Interviewer: A tyrosine on one of the target's helices sits amid the binding site. The target is a Streptomyces protein containing an Activator of Hsp90 ATPase homologue 1/2-like C-terminal domain.

Its sequence is: MTVTVDDRIEREVYVPAPIDRVWRVLTTPEHIRVWYAPGGCEIDPHPGGRLRFRWDEHGEFHGQVERAVPDTLFRFRLALEPDHAPSGPGEATLVEFALSPEGQGTRLRLAESGIRALAVPDDAKAKHAEYATLSWTSALEELAAIAAASHN

The starting 88-residue minibinder, our first template, is: SRYRSYFFFQKKMARDMEKRRLRRLIRLSEARAEAIEEEGEDEDEEEEEELKKLKAKIKYLKRLLKRLEEEEEEDEEEEEEEEEEEDD

Designer: All structures and binding effects here come from computation, not measurement. Swaps are in the binder, and the contact partners we name belong to the target.

Interviewer: Lys11 rests against that tyrosine, the target's Tyr131. Does aspartate in place of Lys11 affect binding?

Designer: It seems to: predicted binding weakens, and no reliable pose emerges. Lysine's long chain may suit the ring better.

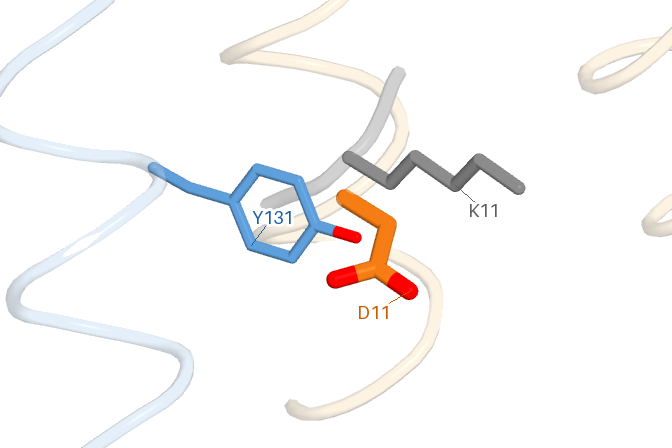
Aspartate in place of Lys11 near Tyr131, with the old side chain gray, the new orange and target residues blue. These views use one predicted model apiece and draw its polar contacts as dashes; the text goes by what most predictions agree on, which may be fewer bonds.

Interviewer: Phe9 lies against His58 and Phe61. True or false: arginine in place of Phe9 boosts affinity.

Designer: True, predicted affinity rises. Arginine keeps His58, reaches Pro82 and forms a salt bridge with Glu81, which probably explains the gain. This becomes the template.

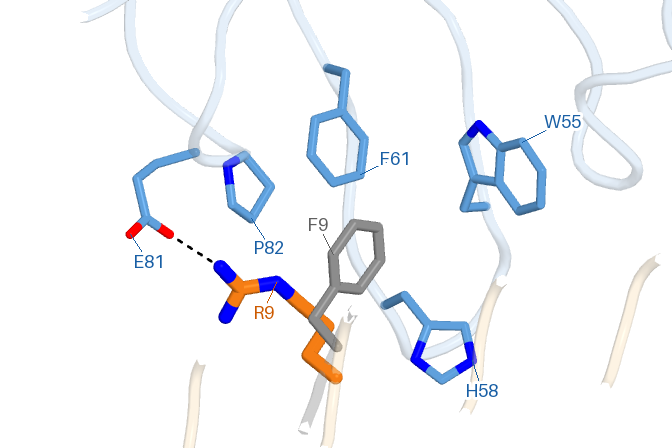
Arginine in place of Phe9, with target His58, Phe61, Glu81 and Pro82.

Interviewer: Gln10 touches Tyr131, while Met13 nestles against Trp55, His58 and Phe61. What's the effect of valine in place of Gln10 with tyrosine in place of Met13?

Designer: Strongly negative in the model, with no dependable pose. Tyrosine may crowd that aromatic cluster, but either swap could be responsible.

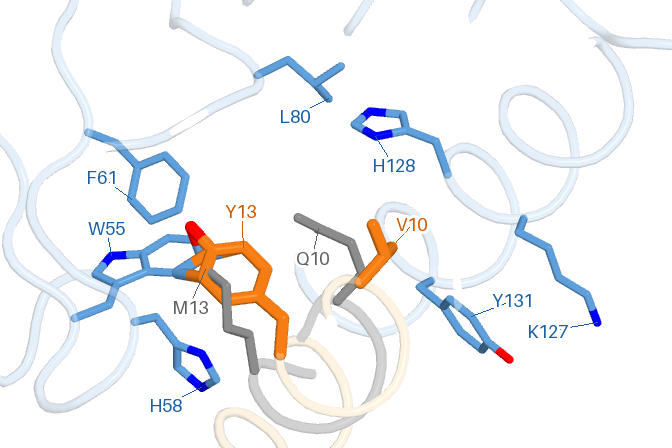
Valine at 10 and tyrosine at 13, with target Trp55, His58, Phe61 and Tyr131.

Interviewer: Arg20 hydrogen-bonds to the backbone of Val34 and Tyr36 and leans on Pro38. Statement: isoleucine in place of Arg20, with glycine in place of Tyr131's partner Lys11, impairs recognition. True?

Designer: True, predicted recognition suffers badly, and the placement is uncertain. Isoleucine cannot make those hydrogen bonds, and glycine may loosen the binder's helix.

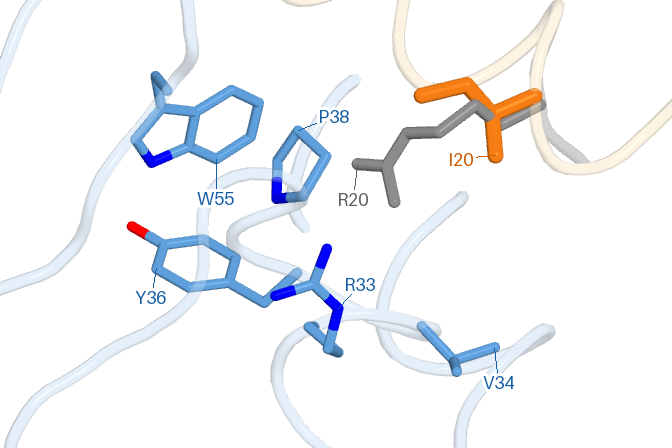
Isoleucine at 20, overlaid on the earlier pose, with target Val34, Tyr36 and Pro38.

Interviewer: Is it bad news to put histidine in place of Phe7, which touches Ala124 and Lys127, and tyrosine in place of Met13 at the aromatic cluster?

Designer: Yes, very bad news computationally, with no trustworthy pose. Tyrosine at 13 is the recurring suspect, though never tried alone.

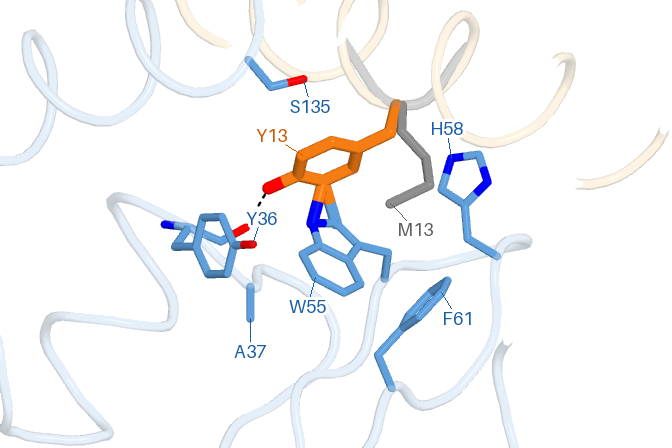
Tyrosine at 13, with target Trp55, His58 and Phe61.

Interviewer: Tyr6 touches Leu80 and hydrogen-bonds to His128; Arg21 lies along Ser138, Glu141 and Glu142. What do glutamine in place of Tyr6 and tryptophan in place of Arg21 do to the complex's strength?

Designer: Nothing notable is predicted, so the template stays. Glutamine only grazes the target, but tryptophan covers Glu141, Glu142 and Ala145, and the binder's Gln10 now bonds to His128, perhaps compensating.

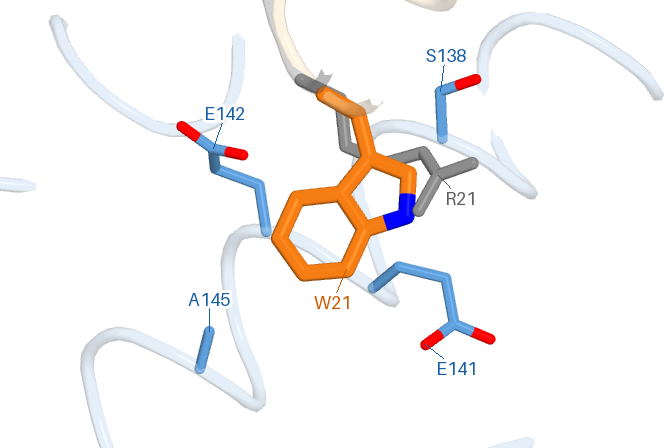
Tryptophan at 21, with target Glu141, Glu142 and Ala145.

Interviewer: Lys11 contacts Tyr131, and Ala14 just brushes Tyr131, Leu134 and Ser135. Do tryptophan in place of Lys11 and glutamine in place of Ala14 affect binding?

Designer: They seem to: modelled binding weakens sharply. Tryptophan spreads from Ala124 to Tyr131 and glutamine bonds to Ala132's backbone, but the pose shifts and the binder's Tyr6 loses Leu80 and His128. The added bulk probably displaces the helix.

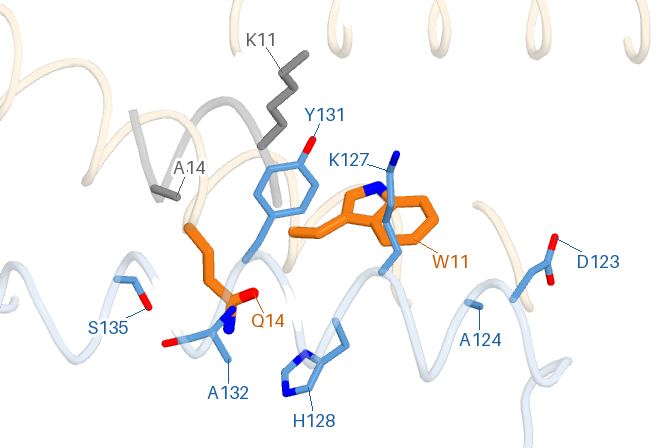
Tryptophan at 11 and glutamine at 14, with target Ala124, Tyr131 and Ala132.

Interviewer: True or false: glutamine in place of the lightly touching Ala14, with tryptophan in place of the backbone-bonding Arg20, boosts affinity.

Designer: False; computed affinity plunges, and no convincing pose remains. Crowding at 14 or lost bonds at 20 could each explain it.

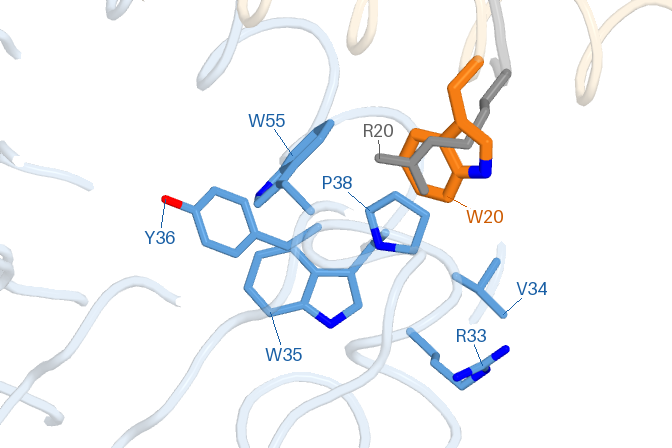
Tryptophan at 20, with target Val34, Tyr36 and Pro38.

Interviewer: What's the effect of just alanine in place of Arg20, beside Val34, Tyr36 and Pro38?

Designer: Negative, as predicted here. Alanine makes no lasting contact. This single swap shows arginine contributes, probably by reaching backbone carbonyls.

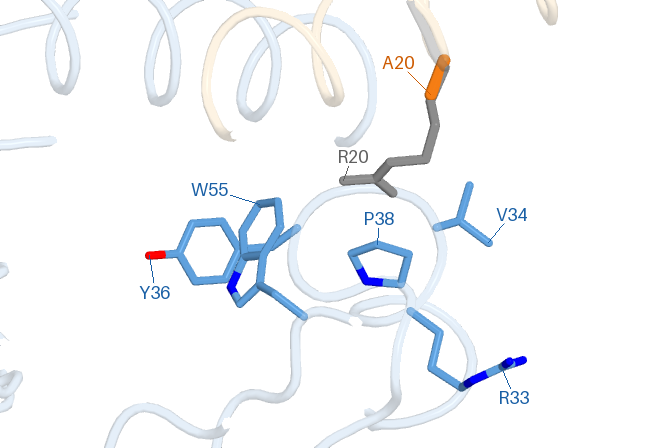
Alanine at 20, with target Val34, Tyr36 and Pro38.

Interviewer: Gln10 touches Tyr131; Leu28 has no regular partner. Statement: leucine in place of Gln10 with aspartate in place of Leu28 impairs recognition. True?

Designer: Not true; predicted recognition improves, and both swaps enter the template. Leucine lies against His128 and Tyr131, plausibly a good hydrophobic fit. Asp28 makes no steady contact, but its share cannot be separated.

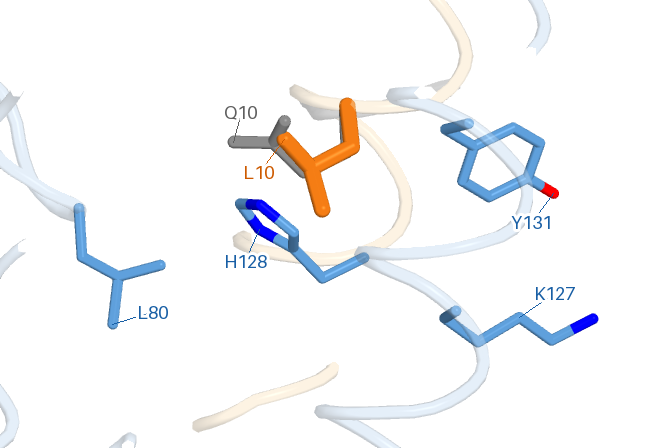
Leucine at 10, with target His128 and Tyr131.

Interviewer: Arg20 now also bonds to Arg33's backbone, and Arg21 forms a salt bridge with Glu141. Is serine in place of Arg20 with leucine in place of Arg21 bad news?

Designer: Yes, the prediction worsens. Serine hydrogen-bonds to Glu142 and leucine still touches both glutamates, apparently too little to replace the backbone bonds and salt bridge.

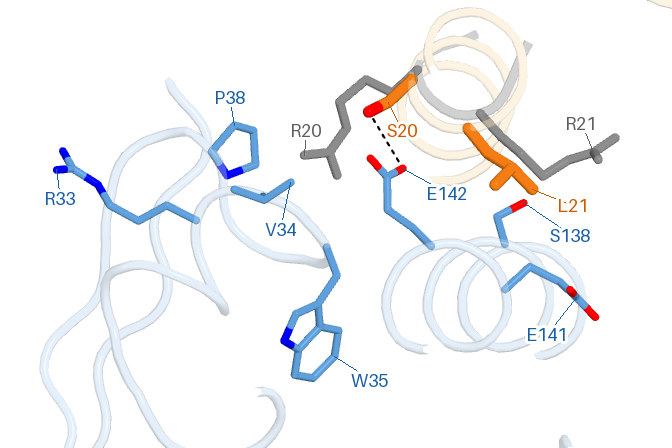
Serine at 20 and leucine at 21, with target Val34, Glu141 and Glu142.

Interviewer: Arg9 touches His58 and Pro82 and pairs with Glu81; Glu18 hydrogen-bonds to Ser138. What do alanine in place of Arg9 and arginine in place of Glu18 do to the complex?

Designer: They weaken it greatly in the model. Alanine loses those contacts, while Arg18 trades the hydrogen bond for contact with Leu134. Either loss may matter.

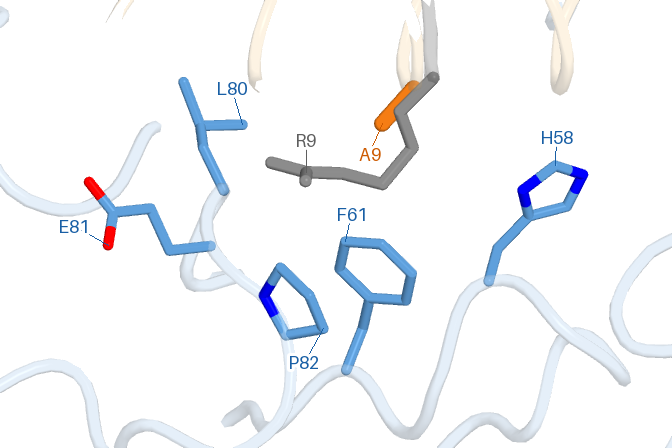
Alanine at 9, with target His58, Glu81 and Pro82.

Interviewer: Phe7 contacts Asp123, Ala124 and Lys127. Does histidine in place of Phe7, with glutamine in place of Glu81's partner Arg9, affect binding?

Designer: It doesn't appear to in the prediction; the template stays. Histidine keeps Ala124 and Lys127. Glutamine keeps His58 and Pro82 and bonds to His58's backbone, perhaps offsetting the lost salt bridge.

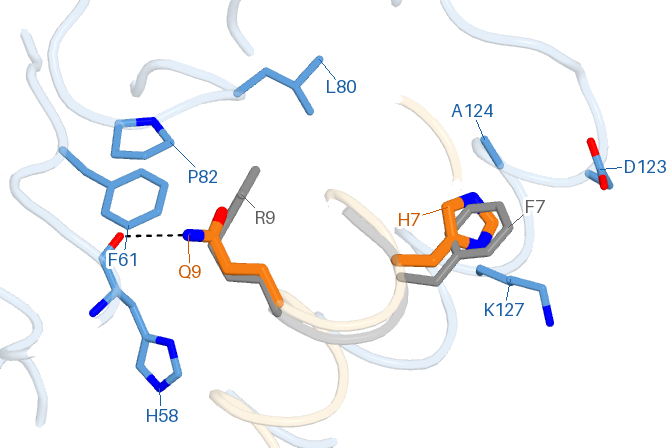
Histidine at 7 and glutamine at 9, with target His58, Pro82, Ala124 and Lys127.

Interviewer: True or false: glutamine in place of the salt-bridging Arg9, with tyrosine in place of the backbone-bonding Arg20, boosts affinity.

Designer: False; predicted affinity falls steeply, without a credible pose. Glutamine was tolerated in the previous mutant, so suspicion falls on position 20.

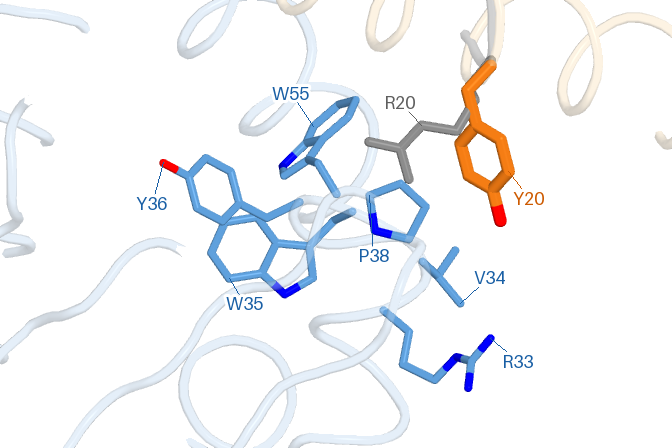
Tyrosine at 20, with target Val34, Tyr36 and Pro38.

Interviewer: Arg24 touches Ala145 and forms a salt bridge with Glu142. What's the effect of glutamine in place of Arg24?

Designer: Strongly negative, by computation. Glutamine still touches Glu142, but that bridge disappears, as does the one between the binder's Arg21 and Glu141. This acidic patch seems to want positive charge.

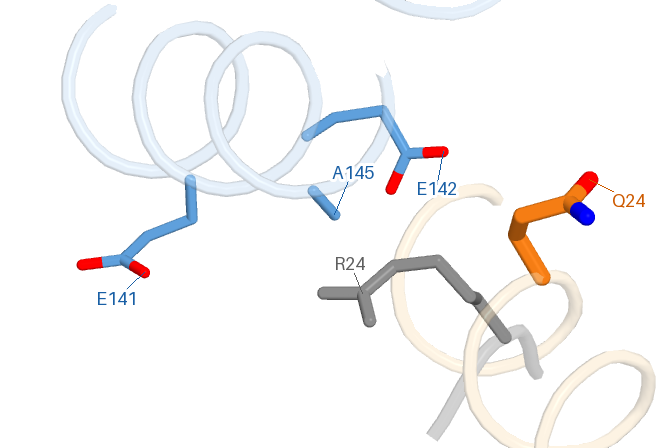
Glutamine at 24, with target Glu141, Glu142 and Ala145.

Interviewer: Phe7 lies on Asp123, Ala124 and Lys127; Met17 contacts Tyr36, Trp55, Ser135, Ser138 and Ala139. Statement: leucine in place of Phe7 with histidine in place of Met17 impairs recognition. True?

Designer: Not true; modelled recognition improves, making this the template. Leucine keeps Ala124 and Lys127, and histidine keeps Tyr36 and Ser135. Their reduced contacts don't explain the gain. It may come from the binder's Arg9 newly bonding to Leu80's backbone and its Lys12 pairing with Glu57.

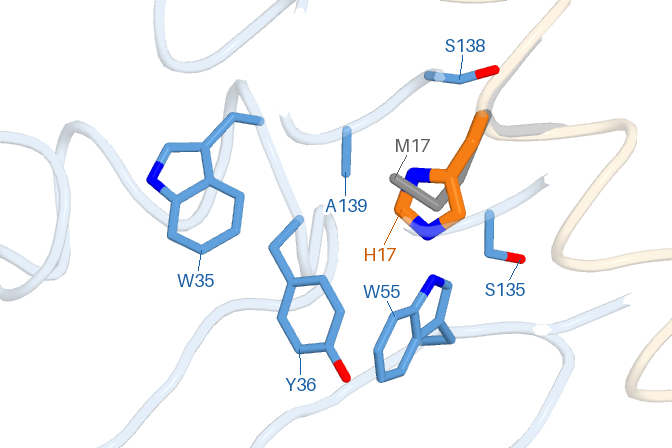
Histidine at 17, with target Tyr36, Trp55 and Ser135.

Interviewer: Phe8 has no steady partner; Lys12 pairs with Glu57 and touches His58. Is tyrosine in place of Phe8 with glutamine in place of Lys12 bad news?

Designer: Neither good nor bad is predicted, so neither swap is kept. Tyrosine stays unengaged and glutamine only skims His58. The Glu57 bridge and Arg9's bond to Leu80 both vanish, suggesting neither is essential.

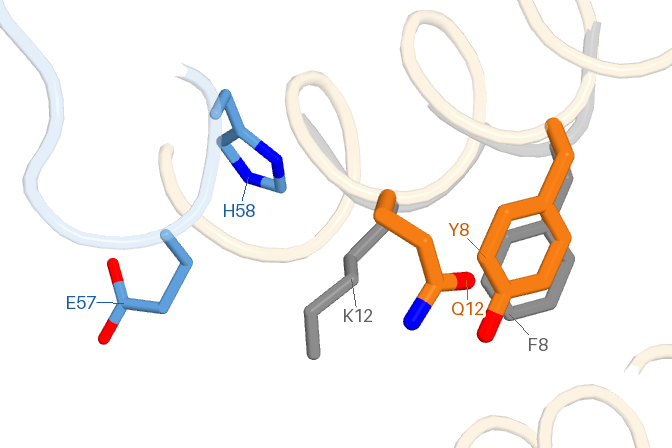
Tyrosine at 8 and glutamine at 12, with target Glu57 and His58.

Interviewer: Which design comes out best overall?

Designer: The template carrying Leu7, Arg9, Leu10, His17 and Asp28, predicted to bind far better than the start, with a confidently modelled interface.

Its sequence is: SRYRSYLFRLKKMARDHEKRRLRRLIRDSEARAEAIEEEGEDEDEEEEEELKKLKAKIKYLKRLLKRLEEEEEEDEEEEEEEEEEEDD

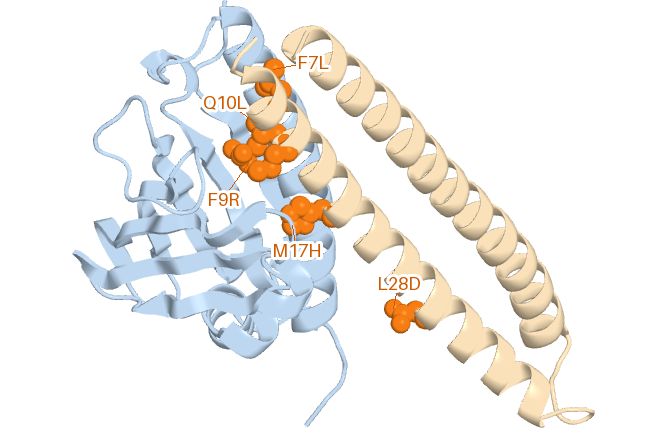
The final complex, target pale blue and binder pale orange, with changed side chains as orange spheres.

Interviewer: What does this target want from a binder?

Designer: The predictions favor one helix with arginine at 20 for the target backbone at Val34 and Tyr36, arginine at 24 for Glu142, and a long polar side chain at 9 near His58 and Glu81. Between them, they favor leucine at 10 and lysine at 11 against Tyr131, methionine at 13 against the aromatic cluster, and small alanine at 14. Leucine at 7 and histidine at 17 are supported as a pair.

They argue against replacing Arg20, neutralizing Arg24 or putting aspartate at 11. Less certainly, since the evidence comes from paired swaps, they discourage alanine at 9 and extra bulk at 11, 13 or 14.